# Nanobody substitutions against serine O-acetyltransferase

The target was serine O-acetyltransferase from Aquabacterium, possibly a single domain of it.

Target sequence: MSWAEVVAADLRANWGQGGWRGFVSAMLYHPGFSAVFHHRVAQAMWARGHKRIAQVLCKRNVVRTGCHLHLDARIGPGLSLPHPVGVVVGSGVVIGEGVTLYQNVTLGRGRGRSHYPFIEDRVVVYPQSVIAGGVRVGSGATIGACCLVMDDVPAGAVVRGRASSVPGPGLADMDGHATPH

Starting nanobody (VHH), numbered sequentially along the chain: QVQLVESGGGSVQAGGSLRLSCAASGSISSDALKAWFRQAPGKGREGVAVIGDDTYYADAVKGRFTISQDNAKNTLYLQMNSLKPEDTAMYYCAASWAPLPVEAGLRPFIYDYWGQGTQVTVSS

Here is the predicted structure of the unmutated complex.
């Protein structure tokens, strides 16, 4: 897949209008697409030996969008970032095709670990989730909000966080002390 | 400026063995992910074997192929045993400039450097 085809896939994943008009609109108005595009440019510069330029582009991308896509990461076509702020994709992370990452998602090495996550195709990671260490998240899996994922996730699986509840008088007394109403 | 040059391809009868070599003419970290890929006529390029901090193999070649490297010689190897006609393809050496998970290493998009390939033909 050519570099231009990858960028076109990124555009389709983040914006409803294709072509050069879609590209310009998304660059102006969609910070997620802008973050991904700048990452693609930075990696291209690094591969061509322009390492200082690549590092500057990466740093500026963090400042502009609040999104840290590490130069050592490998990201397949069609990364969707609906809200790029607080997204961190660490060194050595591999992301497949058509993945969606919501705000404040961290993909990174955990303390004392030497490997980074492998996120397979079409995975969706909902906000505030952390995927840490050398884990494989299988194709089409969904990671719910506020999850800490430290073990492999099967393809198609749904990982759910624990939702908070609001105790009511009856709920607060669920431990066998239900008072008569 | 990393260049990868494959050698060791050729024709062999089914059940035979071949050893492919890939010489790198540049600095690649010993921890960087390296792999062999193959492409049969009319098919897409598929990952065969990956080496990094561990090894990883495509299911079709497990137990028959062995990837190894000699960092002192900056050379990657693929030992191919029990060859089948289905193994007939152009074989490519690939390397990244970064260490990456070996389980992802069958995906072509993660590699930064590629060789021109060496032909392997297995006749029945």
């Amino acid at each position: 897949m050519s570099w231009a085809e990858v960028v076109a896939a990124d555009l389709r994943a983040n914006w409803g209008q294709g072509g050069w008009r879609g590209f310009v609109s998304a660059m102006l108005y969609h910070p997620g697409f802008s973050a991904v595009f700048h990452h693609r440019v930075a990696q291209a510069m690094w591969a061509r030996g322009h390492k200082r330029i690549a590092q500057v582009l990466c740093k500026r991308n963090v400042v502009r969008t609040g999104c840290h896509l590490h130069l050592d990461a490998r990201i397949g076509p069609g990364l969707s970032l609906p809200h790029p702020v607080g997204v961190v994709v660490g060194s050595g992370v591999v992301i497949g095709e058509g993945v969606t990452l919501y705000q404040n998602v961290t993909l990174g090495r955990g303390r004392g670990r030497s490997h980074y996550p492998f996120i397979e195709d079409r995975v969706v990671v909902y906000p505030q989730s952390v995927i840490a260490g050398g884990v494989r998240v299988g194709s089409g899996a969904t990671i719910g909000a506020c999850c800490l994922v430290m073990d492999d996730v099967p393809a198609g699986a749904v990982v759910r966080g624990r939702a908070s509840s609001v105790p009511g008088p009856g709920l607060a007394d669920m431990d066998g002390h239900a008072t008569p109403h | 400026q990393v260049q990868l040059v494959e050698s060791g391809g050729g024709s062999v009868q089914a059940g035979g063995s071949l050893r492919l070599s890939c010489a790198a003419s540049g600095s690649i970290s010993s921890d960087a992910l390296k792999a062999w890929f193959r492409q049969a006529p009319g098919k897409g390029r598929e990952g065969v074997a990956v080496i990094g901090d561990d090894t990883y193999y495509a299911d079709a070649v497990k137990g028959r192929f062995t990837i190894s490297q000699d960092n002192a010689k900056n050379t990657l190897y693929l030992q191919m045993n029990s060859l089948k006609p289905e193994d007939t393809a152009m074989y490519y050496c690939a390397a990244s400039w970064a260490p990456l998970p070996v389980e992802a290493g069958l995906r072509p998009f993660i590699y930064d450097y590629w060789g021109q390939g060496t032909q392997v033909t297995v006749s029945s």

All structures and binding effects described here were computed rather than measured.

## CDR3 alongside target R74

Following F109A in the starting binder, predicted binding was greatly reduced. The ring of F109, in CDR3, had rested against target R74, I75 and G76, and with alanine no reliable complex emerged. A methyl group was presumably too small to cover this stretch of loop. The starting design remained the current lead, on which each mutant was built until another surpassed it.

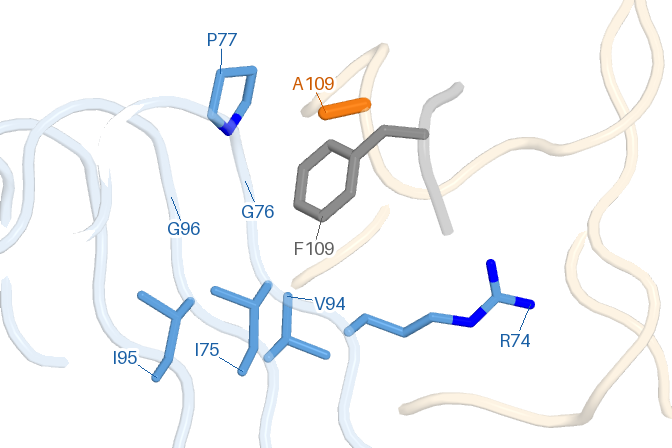
F109A near target R74, I75 and G76, with the old side chain in gray, the new one in orange and target residues in blue. These views use one predicted model apiece and draw its polar contacts as dashes; the discussion ignores those that don't recur across predictions.

Consider P101W/I110W, both in CDR3. Relative to the current lead, predicted affinity was sharply lowered. Binder P101 had touched target V94, while I110 lay against target R74 and hydrogen-bonded to it through the backbone. The mutant had no dependable binding position. Either bulky indole might have crowded the interface, but this pair could not show which.

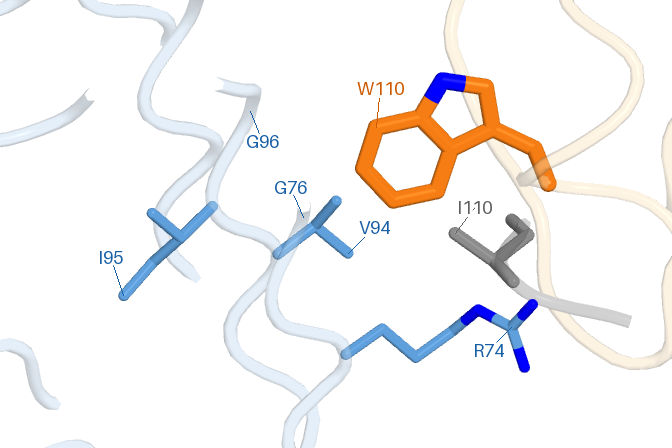
I110W beside target R74 and V94.

Given I110L, the binder was expected to bind much worse, and it could not be placed confidently on the target. Leucine matches isoleucine in size but branches one carbon farther from the backbone, so the fit against target R74 seemed to depend on shape as well as hydrophobicity.

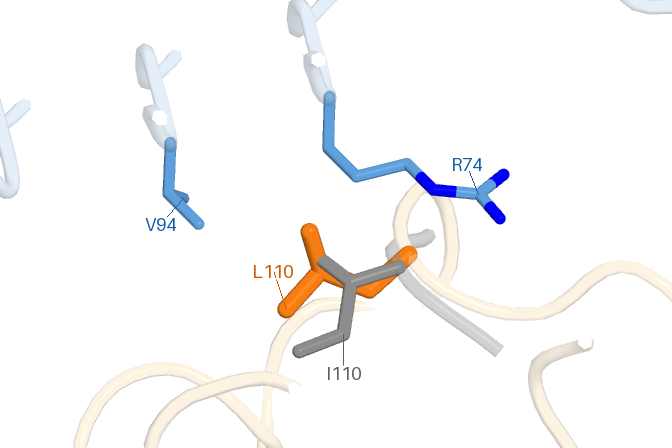
I110L beside target R74 and V94.

The modeled grip of the I110V mutant tightened. Valine kept the backbone hydrogen bond and the packing against target R74, and also reached target V94. It retains isoleucine's beta branch with one carbon fewer, which may have let the loop seat more comfortably. This mutant became the current lead.

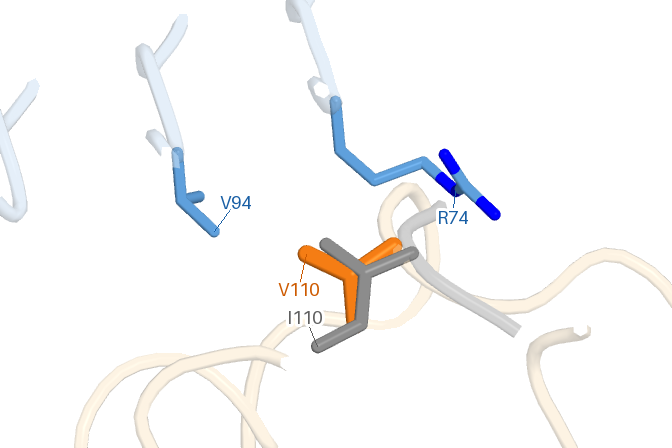
I110V with target R74 and V94.

## Target D121 and the flanks of CDR3

R107K was evaluated next, and the prediction was strongly unfavorable. Binder R107, in CDR3, had formed a salt bridge with target D121, and lysine formed one too, so the contacts did not explain the loss. Arginine's flat guanidinium group may have offered a hydrogen-bonding geometry that an amine could not.

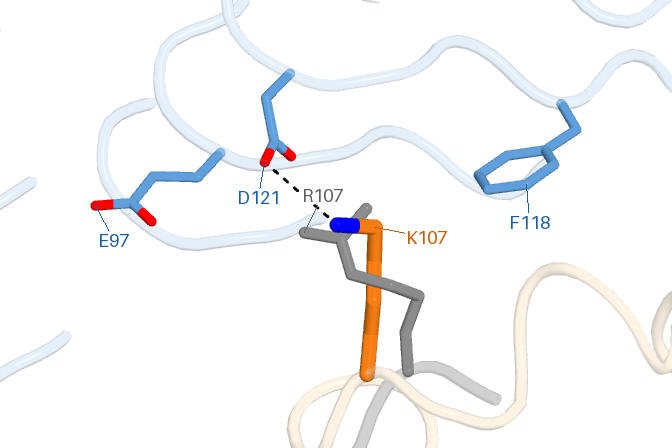
R107K near target E97, F118 and D121.

When Y56F/Y113T was modeled, the complex was greatly destabilized. Binder Y56, in CDR2, had only grazed target R136, as Y113, in CDR3, had grazed target A47. Neither replacement held a lasting contact. Binder W97, A98 and P101 also lost their contacts with target A47, D72 and V94, respectively. One or both tyrosines may have helped position CDR3, though their effects could not be separated.

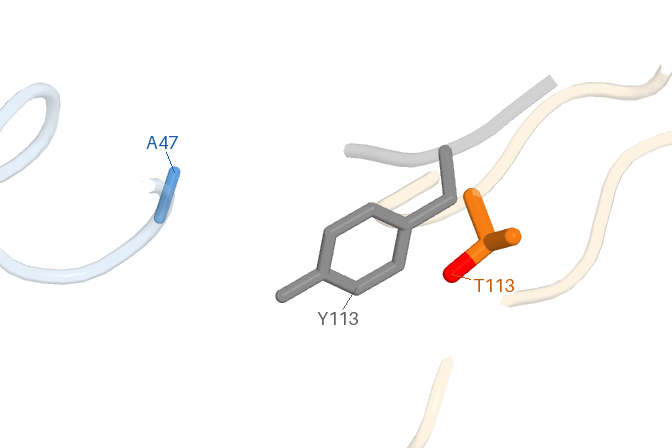
Y113T beside target A47.

## From target R74 across to F118

Following F109Y, predicted binding was reduced. In the current lead, binder F109 covered target R74 to G76 and V94 to G96. Tyrosine kept the first stretch but exchanged packing on the second for a hydrogen bond to the backbone of target I95. Binder E103 and R107 gained contacts with target R136 and F118, while W97, A98 and P101 lost some of theirs. Accommodating the hydroxyl apparently shifted the loop at a cost the new bond did not repay.

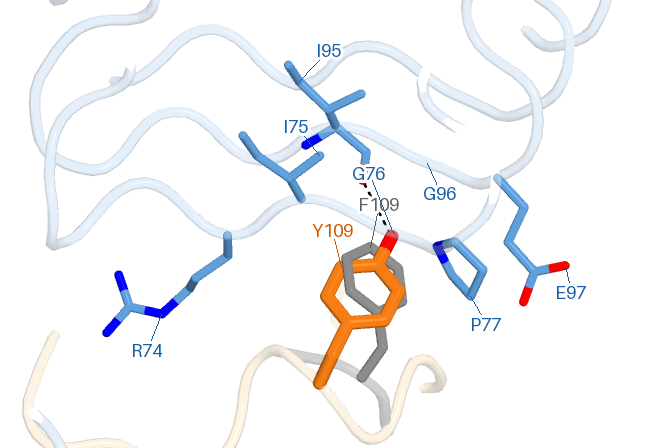
F109Y among target R74, I75, G76, I95 and G96.

Consider V110D. Its computed affinity fell far below that of the current lead, and no credible complex was found. Aspartate might seem a natural partner for target R74, but valine had supplied a backbone hydrogen bond and nonpolar packing against R74 and V94. Burying a carboxylate there probably cost more than charge attraction returned.

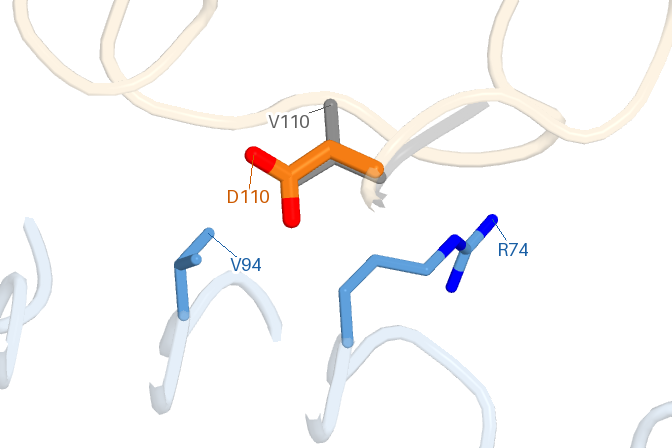
V110D laid onto the earlier design's pose, beside target R74 and V94.

With R107A, the binder was predicted to bind much worse. Alanine could not reach target D121, so the salt bridge vanished. Binder P101 and V110 also left target V94, and W97 left target A47. Together with the lysine result, this suggested that arginine specifically helped hold CDR3 in place.

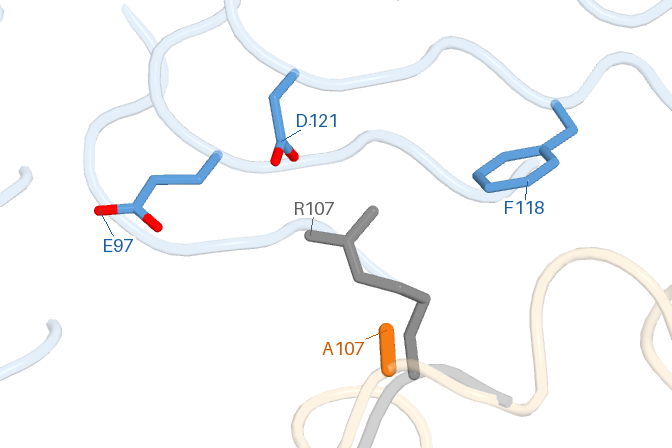
R107A near target E97, F118 and D121.

The modeled grip of the A104F mutant loosened drastically. Binder A104, in CDR3, had nestled against target V94 and F118, and phenylalanine left the binding position uncertain. Although these neighbors were hydrophobic, there was probably too little room for a ring.

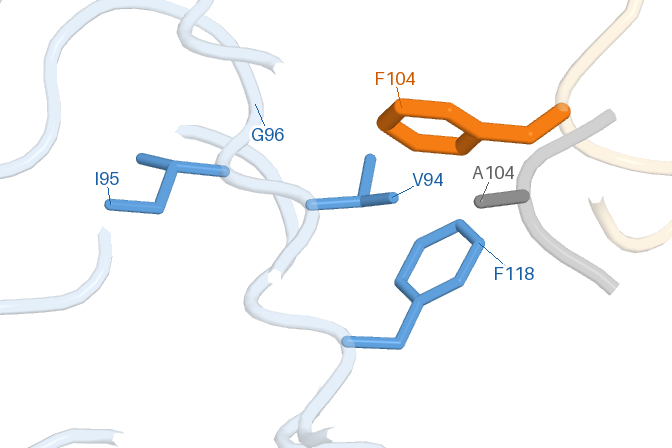
A104F beside target V94 and F118.

P101W was evaluated alone, and the computed verdict was strongly unfavorable. In place of proline's contact with target V94, tryptophan lay against target H115, F118 and G134 and hydrogen-bonded to the backbone of target Y116. Meanwhile binder W97 lost target A47, and V110 lost target V94. The new contacts apparently did not make up for a displaced loop or the loss of proline's rigidity. This substitution could have sufficed to spoil the earlier P101W/I110W pair.

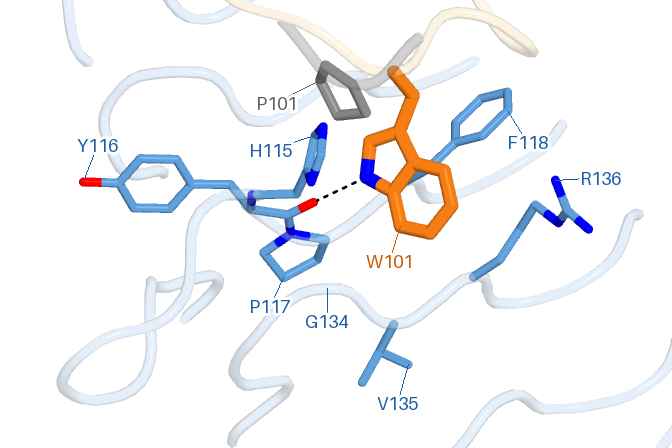
P101W among target H115, Y116, F118 and G134.

## Around target W46, D72 and R74

When A98R/V110E was modeled, the complex was severely destabilized. Binder A98, in CDR3, had sat against target D72, and V110 against target R74 and V94. Each substitution offered an opposite charge to a target neighbor, yet no trustworthy arrangement resulted. Glutamate may have shared aspartate's difficulty at position 110, but neither substitution was isolated.

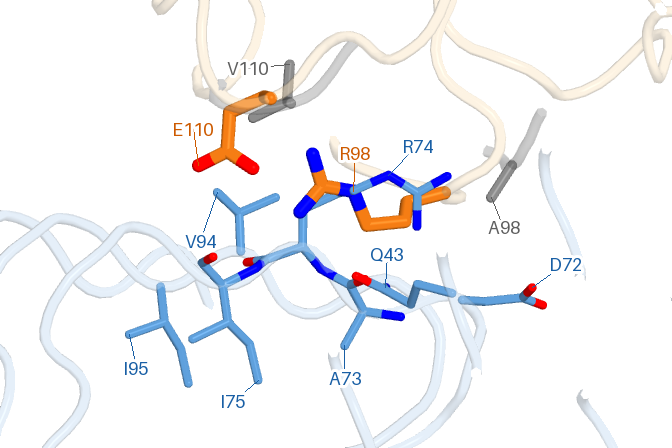
A98R/V110E laid onto the earlier design's pose, near target D72, R74 and V94.

Following W97S, predicted binding was weakened. The indole of binder W97, in CDR3, had spanned target W46 and A47, in a helix, and R74, in a loop. Serine offered only a hydrogen bond to R74, and binder A98 and P101 slipped off target D72 and V94. A small polar group seemed a poor exchange for a broad aromatic face.

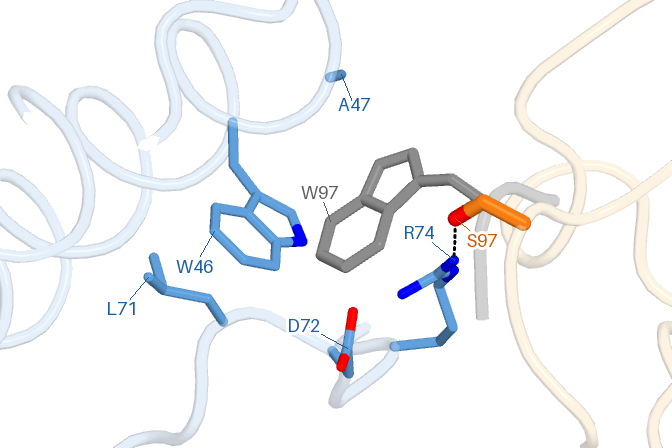
W97S near target W46, A47 and R74.

Consider F109W. Relative to the current lead, predicted affinity was greatly lowered. Tryptophan still covered target R74 to G76 and G96, and reached P77, but gave up V94 and I95. Binder L100 and V110 lost target V94 as well. The larger ring probably pushed CDR3 away from that residue.

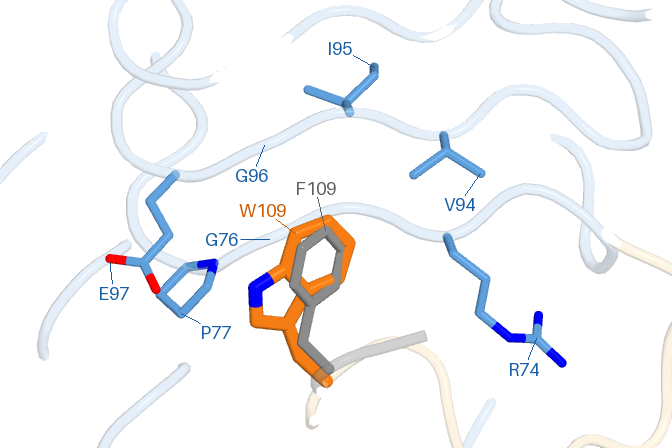
F109W among target R74, G76, P77, V94 and G96.

Given W97K, the binder was expected to bind far worse. Lysine kept no stable contact where tryptophan had met target W46, A47 and R74. Binder A98 lost target D72, and L100 and P101 lost target V94, although Y56 gained a hydrogen bond to target R136. Lysine lacked the ring, as serine did, and its positive charge beside R74 may explain the larger penalty.

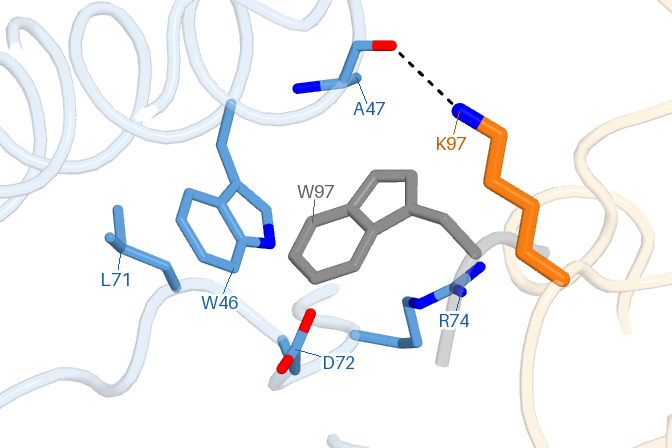
W97K near target W46, A47 and R74.

## The target surface around V94

The modeled grip of the F109S mutant loosened greatly. Serine made no lasting contact with either target stretch that phenylalanine had covered, R74 to G76 or V94 to G96. Binder P101 and R107 picked up target F118, while W97 lost target A47. With alanine and serine apparently too small, tyrosine too polar at its tip and tryptophan too large, phenylalanine was the best fit tried.

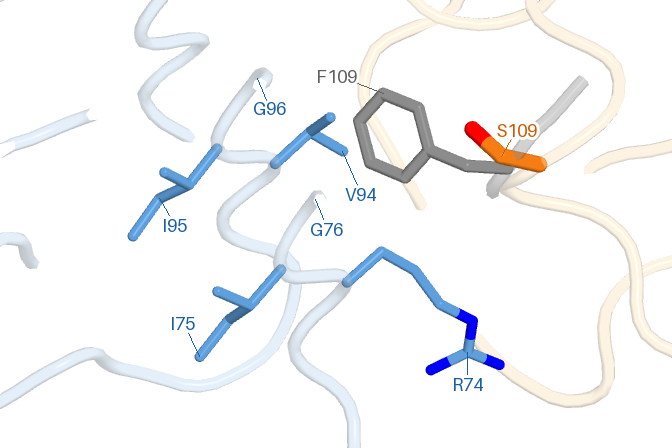
F109S near target R74, I75, G76, V94, I95 and G96.

L100G was evaluated, and the prediction was favorable. Binder L100, in CDR3, had pressed against target R74, G92 and V94, whereas glycine merely brushed target G92 and Y116. Binder P99 and P101 now settled on target Y116, and binder S96 hydrogen-bonded to target R74, although V110 lost its packing on R74 and V94. Less bulk and a freer backbone may have allowed the loop a better overall fit. L100G joined I110V in the current lead.

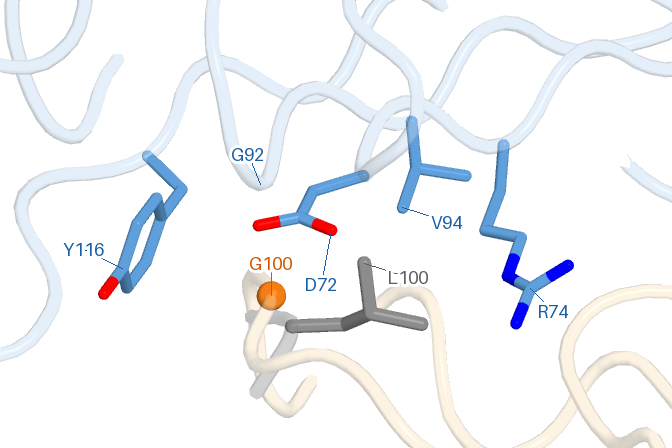
L100G among target R74, G92, V94 and Y116.

When A104G/P108A was modeled, the complex was stabilized. Glycine only skimmed target V94 and F118, against which alanine had rested, and CDR3 position 108 had no persistent target contact before or after. Binder V110 regained its packing on target R74. Less bulk at 104 or more backbone freedom at 108 may have helped, but neither could be credited alone. Both substitutions were carried forward.

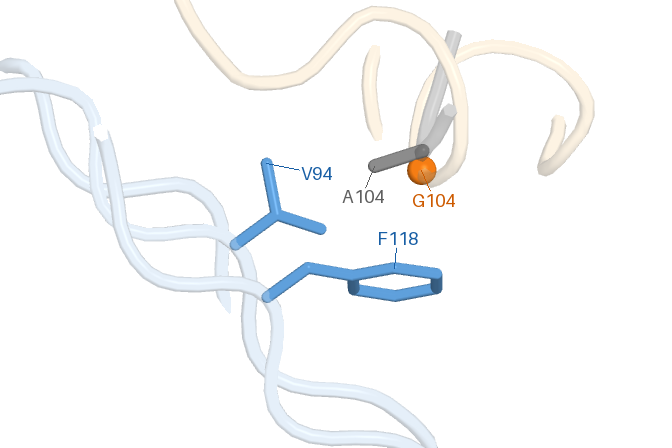
A104G beside target V94 and F118.

## What the target wants from a binder

The best design carried L100G/A104G/P108A/I110V. It was predicted to bind far better than the starting nanobody, with a confidently modeled interface.

Final sequence: QVQLVESGGGSVQAGGSLRLSCAASGSISSDALKAWFRQAPGKGREGVAVIGDDTYYADAVKGRFTISQDNAKNTLYLQMNSLKPEDTAMYYCAASWAPGPVEGGLRAFVYDYWGQGTQVTVSS

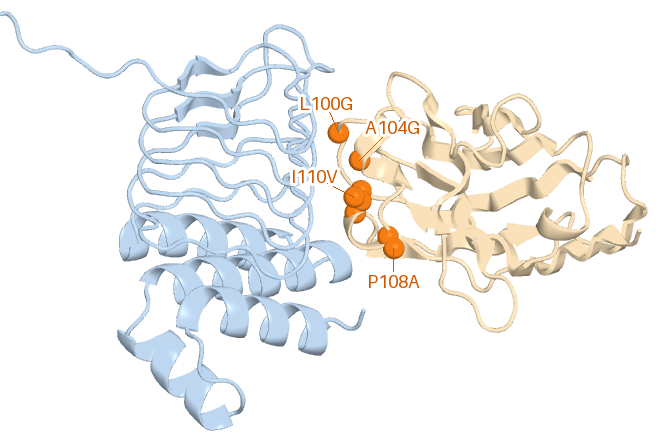
The final complex, with the target in pale blue, the binder in pale orange and side chains that differ from the start as orange spheres.

The predictions favored an interface carried by CDR3 and centered on target R74. They preferred tryptophan at binder position 97, against target Q43, W46, A47 and R74 with a hydrogen bond to D72, and phenylalanine at 109, across target R74 to G76 and V94 to G96. Position 107 called for arginine opposite target D121, and position 110 for a compact, beta-branched hydrophobic residue, best valine, with its backbone bonded to target R74. Binder D112 also formed a salt bridge with R74, though it was never varied.

Between these anchors, the predictions favored little bulk: glycine at 100, proline at 101 against target V94, Y116 and F118, and glycine at 104 together with alanine at 108. They argued against large rings at 101 or 104, charge at 97 or 110, and replacing Y56 and Y113 together. Even conservative exchanges such as I110L, R107K and F109Y were disfavored, and added contacts were no guarantee of better predicted binding.